Mutating a nanobody against ribonuclease Sa

The target is guanyl-specific ribonuclease Sa.

Target sequence: DVSGTVCLSALPPEATDTLNLIASDGPFPYSQDGVVFQNRESVLPTQSYGYYHEYTVITPGARTRGTRRIITGEATQEDYYTGDHYATFSLIDQTC

Starting nanobody sequence: EVQLVESGGGVVQPGGSLRLSCAASGFTISSAYMYWYRQAAGIERELIASITLSGSTEYADSVKGRFTISRDNSENTMYLQMNSLRAEDTGLYYCVKVGNASEYDEEISPYLHWGQGTLVTVSS

The two are predicted to dock like this:
């Protein structure tokens, strides 16, 4: 299940940049950005294949992609944030 | 072609200030994540400051409160204002641009474009 709603302003500032890159369709820093998120553990609501896509929220200086991601769904304003490598998700409220 | 040219390094006494510049070409500086790294002799390069696409800034604890990263989009130039300099700030300072995509490994860091560096020496 989704762990509630989080204000965009409470997330790392790179989350805002990721949302803007999603809106402009890149260019993205990681080749994995934009791939289908399969939701195999059903933490997000069950949807058809291709409904969810995942994007990296960059962690400056990290030696890896890190653990921060945004997952998009097909509904209006349907963007989820995870800071723990898909273990938990919060719905992003872009109005705050 | 991405090019990053650092300038502004030099010799300064402890407590002094320097402003480093990074002139960027081949891309629009506000469209990329930009970093400053530094490297002292015998030590790995250290990320010391970053600026996001939207202009938010983050700093290493070792420089927080003394250094300020900024950019001037009309000049396509990034800056590092360094105040209250200490001997441990001596090193080669690199301007860094995050590249667009990595084709090699889903767990690797993004490709980084590095400048040649500008030397800062803090000595009495």

All structures and binding effects described here are computed predictions, not measurements.

Trial 1 puts leucine in place of Asn100 in the nanobody's CDR3 loop, and is predicted to strengthen binding. Both side chains rest against the target's Pro27, so the likely gain is a better match between nonpolar leucine and the proline ring. This variant becomes the parent, the best design so far and the one on which new mutations are made.

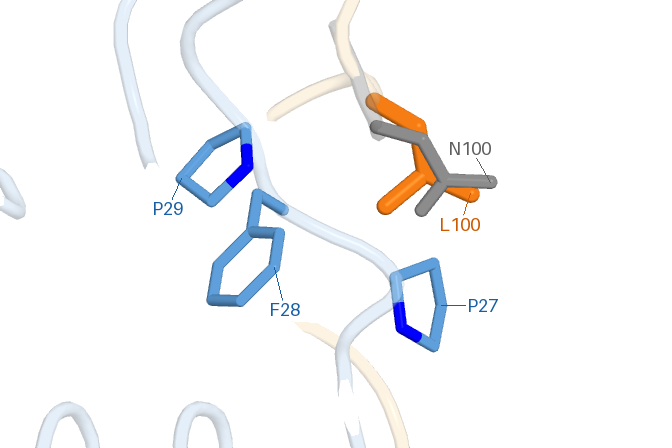
Leucine (orange) in place of Asn100 (gray), with the target's Pro27, Phe28 and Pro29 in blue. These views use one predicted model apiece and draw its polar contacts as dashes; the text counts only contacts that most of the models share.

Trial 2 combines asparagine in place of Leu53, tyrosine in place of Glu58, valine in place of Gly99 and tyrosine in place of Glu107. Together they are predicted to weaken binding greatly. In the parent, Leu53 lies against the target's Asp17 and Leu21, Glu58 meets its Pro13, Gly99 grazes its Pro29 and Glu107 hydrogen bonds to its Gln32. The variant cannot be placed reliably on the target. Losing leucine's nonpolar contact may contribute, but no single mutation can be blamed.

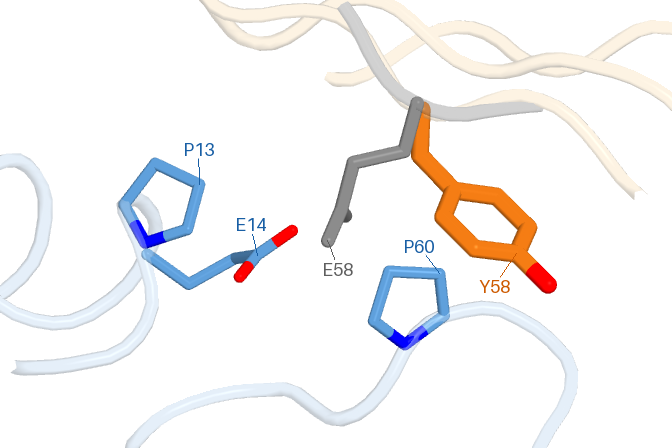
Tyrosine in place of Glu58, laid onto the parent's pose beside the target's Pro13, Glu14 and Pro60.

In trial 3, tyrosine in place of Thr52 and histidine in place of Ile108 are predicted to weaken binding sharply. The parent's Thr52, in CDR2, fits against Pro13 and Glu14 of a target helix, while Ile108 only skims the target loop from Arg63 to Arg65. No dependable bound structure emerges. A tyrosine ring may be too large for threonine's space, though the histidine could also matter.

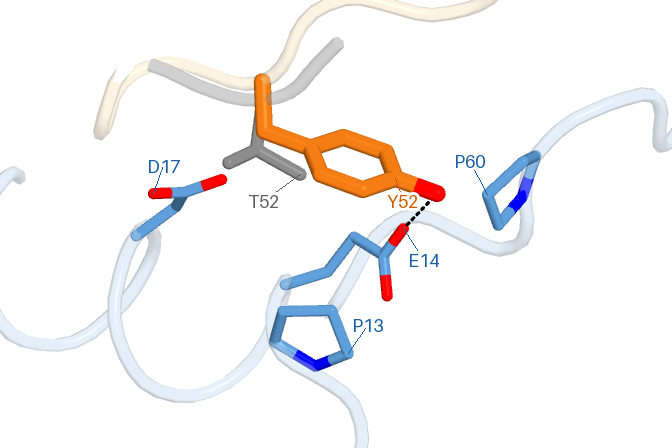
Tyrosine in place of Thr52, with the target's Pro13, Glu14, Asp17 and Pro60.

Trial 4, with threonine in place of Ser54 and glycine in place of Glu107, is predicted to strengthen binding. Position 54 keeps its backbone hydrogen bond to the target's Asp17 but loses the one from its side chain. Glu107's hydrogen bond to the target's Gln32 also goes, and the glycine makes no lasting contact here. These losses do not explain the improvement. Both mutations join Leu100 in the parent.

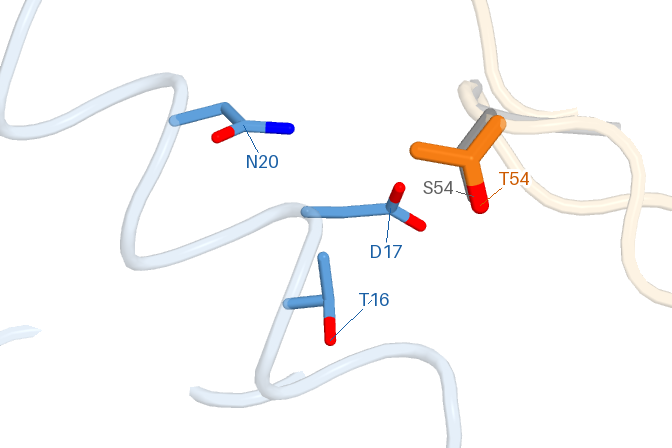
Threonine in place of Ser54, with the target's Thr16, Asp17 and Asn20.

Trial 5 brings serine in place of Tyr35, asparagine in place of Leu53, tryptophan in place of Glu58 and tyrosine in place of Pro110. Predicted binding is far weaker. The set disturbs widely spread contacts: Tyr35 with the target's Pro60, Leu53 and Glu58 with its helix, and Pro110 with its Tyr30. With the variant's position uncertain, the new contacts are unknown.

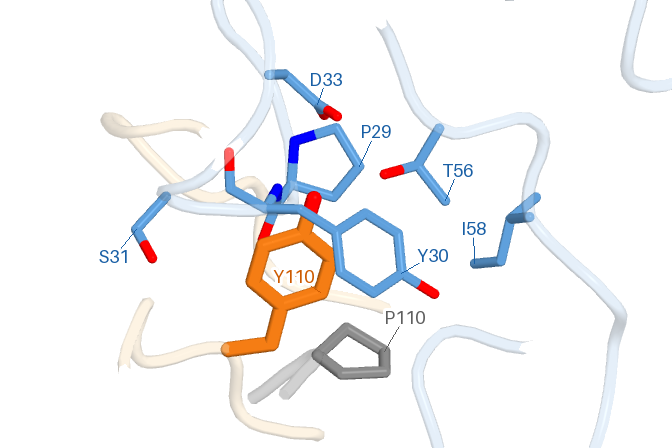
Tyrosine in place of Pro110, laid onto the parent's pose near the target's Pro29, Tyr30, Ser31 and Ile58.

Trial 6 puts leucine in place of Val98 and is predicted to leave binding about the same. Valine sits against the target's Ile58, and the longer leucine keeps that contact while reaching its Pro29. This nonpolar spot seems to have room for the extra carbon without rewarding it. The parent keeps valine.

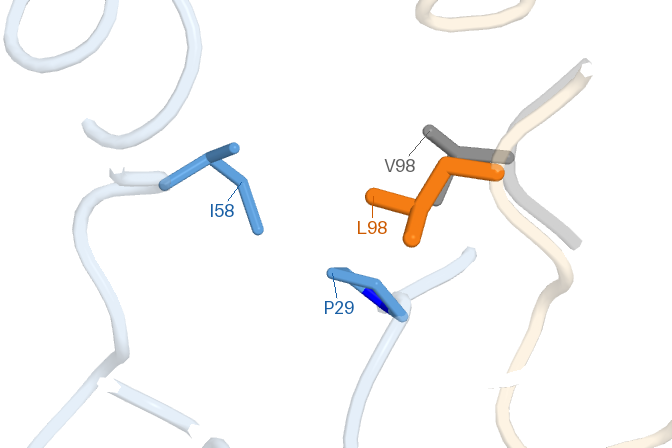
Leucine in place of Val98, with the target's Pro29 and Ile58.

Trial 7 pairs lysine in place of Ser50 with glutamate in place of Ser109, and is predicted to weaken binding severely. In the parent, Ser50 touches the target's Pro60 and Ser109 its Tyr30. The variant has no trustworthy pose. Each mutation puts a long, charged side chain where a small one met a ring, so crowding or burial of charge could be the problem at either site.

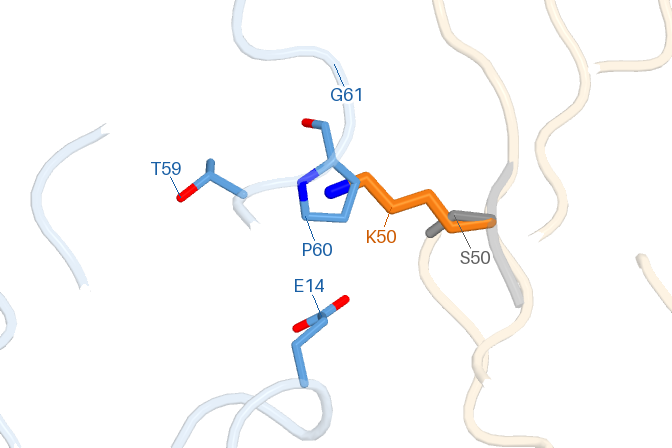
Lysine in place of Ser50, laid onto the parent's pose by the target's Glu14, Thr59, Pro60 and Gly61.

In trial 8, leucine in place of Tyr35 is predicted to weaken binding greatly. This CDR1 tyrosine lies against the target's Pro60, and changing it alone leaves the complex poorly defined. Aromatic rings pair well with proline, which suggests that the site needs more than a merely hydrophobic side chain.

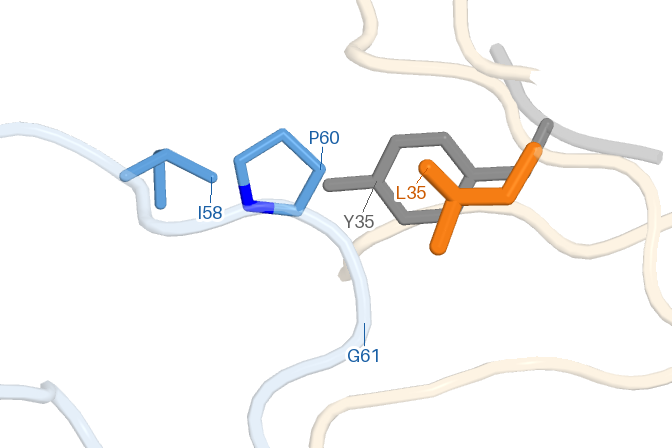
Leucine in place of Tyr35, with the target's Ile58, Pro60 and Gly61.

Trial 9 puts arginine in place of Glu58 and is predicted to weaken binding. The glutamate touches the target's Pro13 and sits near the like charge of its Glu14. Arginine keeps the proline contact and forms a salt bridge with Glu14, but it also approaches the target's Arg68, and the nanobody's Leu47 loses contact with the target's Gly61. Those costs may outweigh the salt bridge, since a reversed charge has to suit all of its neighbors.

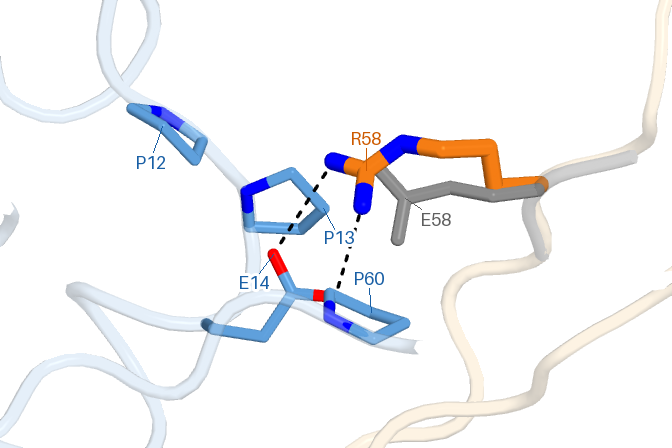
Arginine in place of Glu58, with the target's Pro12, Pro13, Glu14 and Pro60.

With isoleucine in place of Leu53, trial 10 leaves predicted binding essentially unchanged. Isoleucine retains the backbone hydrogen bond and packing with the target's Asp17 but gives up the contact with its Leu21. Nearby, the nanobody's Thr54 gains a hydrogen bond to Asp17 as its Tyr33 loses one. The changes seem to balance, and Leu53 stays.

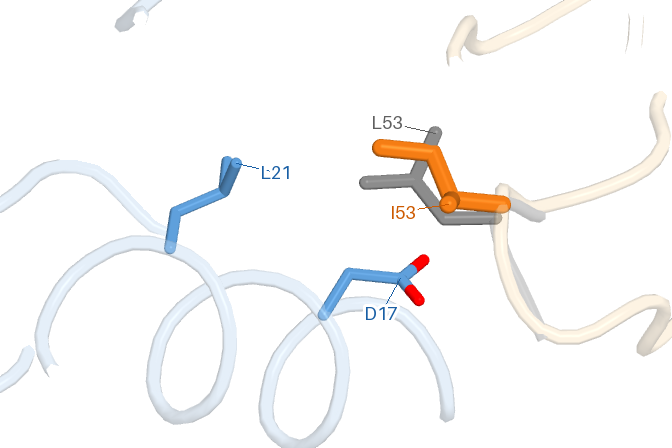
Isoleucine in place of Leu53, with the target's Asp17 and Leu21.

Trial 11, lysine in place of Thr52, is predicted to weaken binding sharply. Threonine nestles against the target's Pro13 and Glu14, and although lysine might seem suited to an acidic neighbor, no convincing complex results. As with the tyrosine in trial 3, the side chain is probably too large for the space.

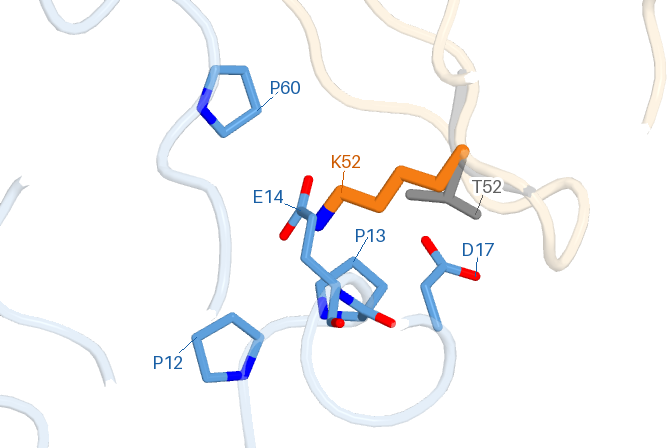
Lysine in place of Thr52, laid onto the parent's pose near the target's Pro13, Glu14 and Asp17.

Trial 12 has arginine in place of Ser56 and alanine in place of Val98, a pair predicted to weaken binding greatly. The parent's Ser56 touches the target's Pro13, and Val98 its Ile58. Arginine could crowd the helix, or alanine could leave a gap beside the isoleucine, but the modelled arrangement is too uncertain to say.

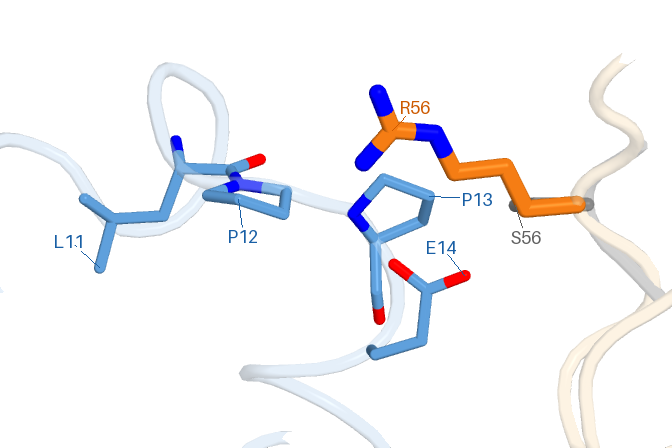
Arginine in place of Ser56, laid onto the parent's pose by the target's Leu11, Pro12, Pro13 and Glu14.

In trial 13, isoleucine in place of Tyr35 makes predicted binding far weaker. The ring that met the target's Pro60 is gone, and the nanobody again has no settled position. Isoleucine does no more than leucine to replace it, supporting the idea that tyrosine's shape or reach matters.

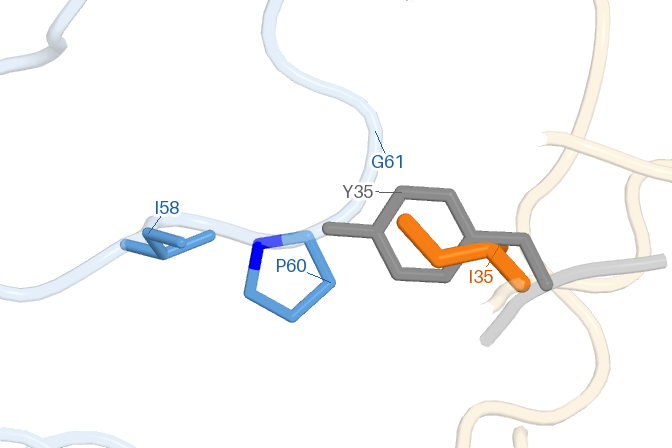
Isoleucine in place of Tyr35, with the target's Ile58, Pro60 and Gly61.

Trial 14 combines proline in place of Tyr35, lysine in place of Thr52, aspartate in place of Glu58 and threonine in place of Val98. The set is predicted to weaken binding severely. The original residues cover the target's Pro13, Glu14, Ile58 and Pro60, and their replacements cannot be located with confidence. Lys52 alone caused a large predicted loss in trial 11, so little can be learned about the other three.

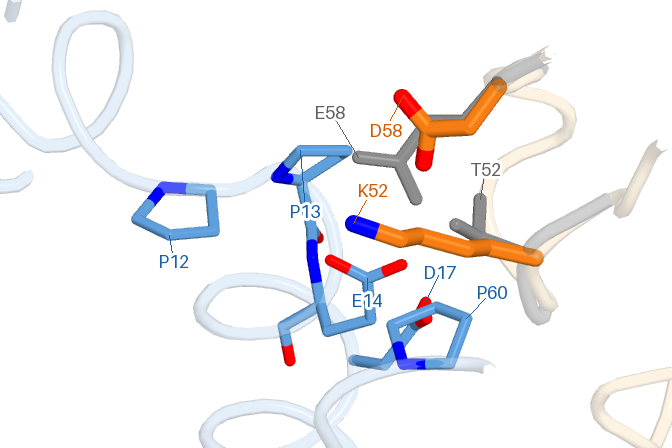
Lysine in place of Thr52 and aspartate in place of Glu58, laid onto the parent's pose with the target's Pro13, Glu14, Asp17 and Pro60.

Trial 15 puts aspartate in place of Gly99 and is predicted to weaken binding greatly. Glycine only brushes the target's Pro29, and the variant gives no reliable complex, so contacts do not explain the result. CDR3 may need glycine's small size or backbone freedom here, which would also fit the result with valine in trial 2.

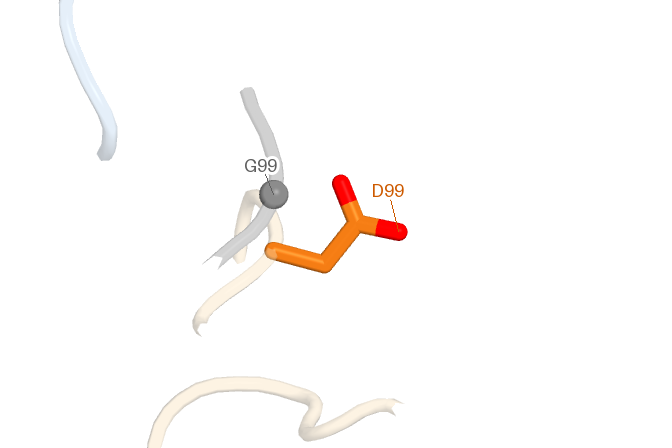
Aspartate in place of Gly99, with no target residue near enough to be drawn.

Trial 16 brings serine in place of Thr54, tyrosine in place of Glu58, valine in place of Leu100 and threonine in place of Ser109. Predicted binding weakens sharply. In the parent these positions meet the target's Asp17, Pro13, Pro27 and Tyr30, respectively, while the variant's contacts are unresolved. Tyr58 is the least conservative change and also appeared in trial 2, making it a suspect, though neither trial isolates it.

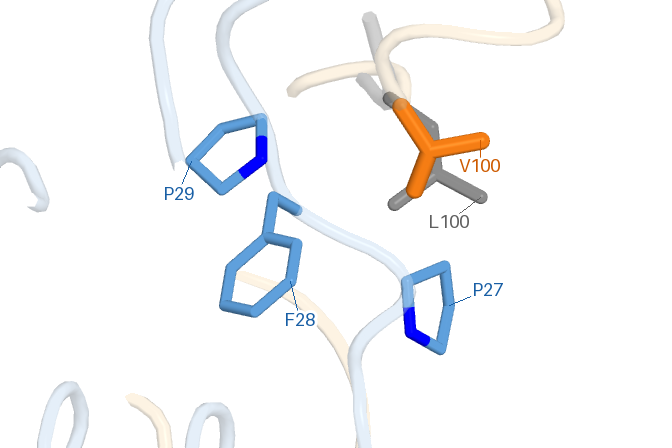
Valine in place of Leu100, with the target's Pro27, Phe28 and Pro29.

Trial 17 has isoleucine in place of Leu100, glycine in place of Ala101, valine in place of Ser109 and tyrosine in place of Leu112, and is predicted to weaken binding. Ile100 still meets the target's Pro27. Gly101 keeps the backbone hydrogen bonds to the target's Phe28 and Pro29 but loses alanine's contact with its Tyr30 and Ser31. Position 109 trades the target's Tyr30 for its Arg63, and Tyr112 just reaches its Gly61 and Ala62, where leucine had no stable contact. Thinner packing around Tyr30 is a plausible cause.

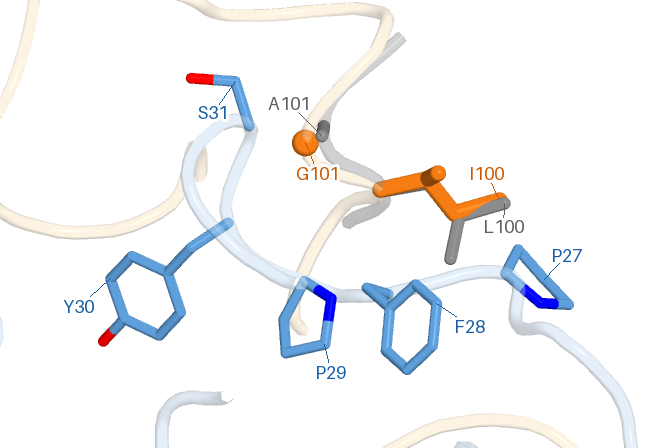
Glycine in place of Ala101 and isoleucine in place of Leu100, with the target's Pro27 through Ser31.

Trial 18 combines tryptophan in place of Tyr33, leucine in place of Val98, aspartate in place of Ile108 and threonine in place of Ser109. The set is predicted to strengthen binding. Like tyrosine, Trp33 hydrogen bonds to the target's Asp17 and rests against that residue and its Ile58. It gives up the target's Glu14 but extends to its nonpolar Leu21 and Pro29, while Leu98 maintains valine's contact with Ile58.

Where Ile108 had no persistent contact, Asp108 lies along the target's Arg65, forming a salt bridge and a hydrogen bond between the backbones. Thr109 only grazes the target's Tyr30 and Arg63. Elsewhere in CDR3, Pro110 shifts from the target's Tyr30 to its Arg63 and Thr64, and Asp105 gains a hydrogen bond to the target's Ser31 as Ala101 loses touch with it. The broader ring and the new charge pair are plausible contributors, but neither is tested alone. All four mutations are kept.

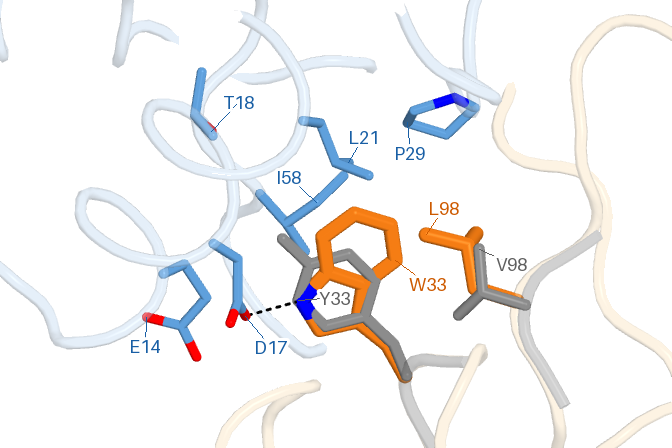
Tryptophan in place of Tyr33 and leucine in place of Val98, with the target's Asp17, Leu21, Pro29 and Ile58.

The trial 18 variant is the best overall and is predicted to bind far more strongly than the starting nanobody. It differs from the start in carrying Trp33, Thr54, Leu98, Leu100, Gly107, Asp108 and Thr109.

Final nanobody sequence: EVQLVESGGGVVQPGGSLRLSCAASGFTISSAWMYWYRQAAGIERELIASITLTGSTEYADSVKGRFTISRDNSENTMYLQMNSLRAEDTGLYYCVKLGLASEYDEGDTPYLHWGQGTLVTVSS

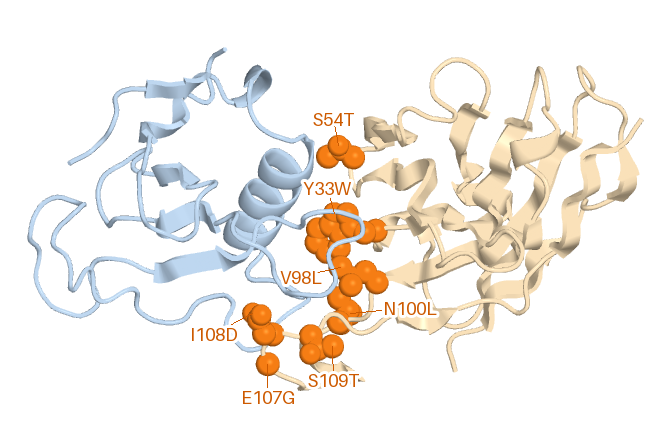
The whole final complex, with the target pale blue, the nanobody pale orange and side chains that differ from the start as orange spheres.

The predictions favor a binder that covers the target's helix and the loops beside it. The clearest preferences are tyrosine at 35, against the target's Pro60, and a compact residue such as threonine at 52, against its Pro13 and Glu14. The backbone at 53 and 54 hydrogen bonds to the target's Asp17, with leucine or isoleucine serving about equally at 53. The best design adds a broad aromatic at 33 that spans the target's Asp17, Leu21, Pro29 and Ile58.

In CDR3, the predictions favor valine or leucine at 98 for the target's Ile58, glycine at 99, and leucine at 100 for its Pro27. Evidence from combined mutations also supports alanine at 101 beside the target's Tyr30, aspartate at 108 facing its Arg65 and, in CDR2, small side chains at 50 and 56. The changes to avoid are aliphatic replacements for Tyr35, long or bulky residues at 52, loss of Gly99, and arginine at 58, where a salt bridge comes with weaker predicted binding.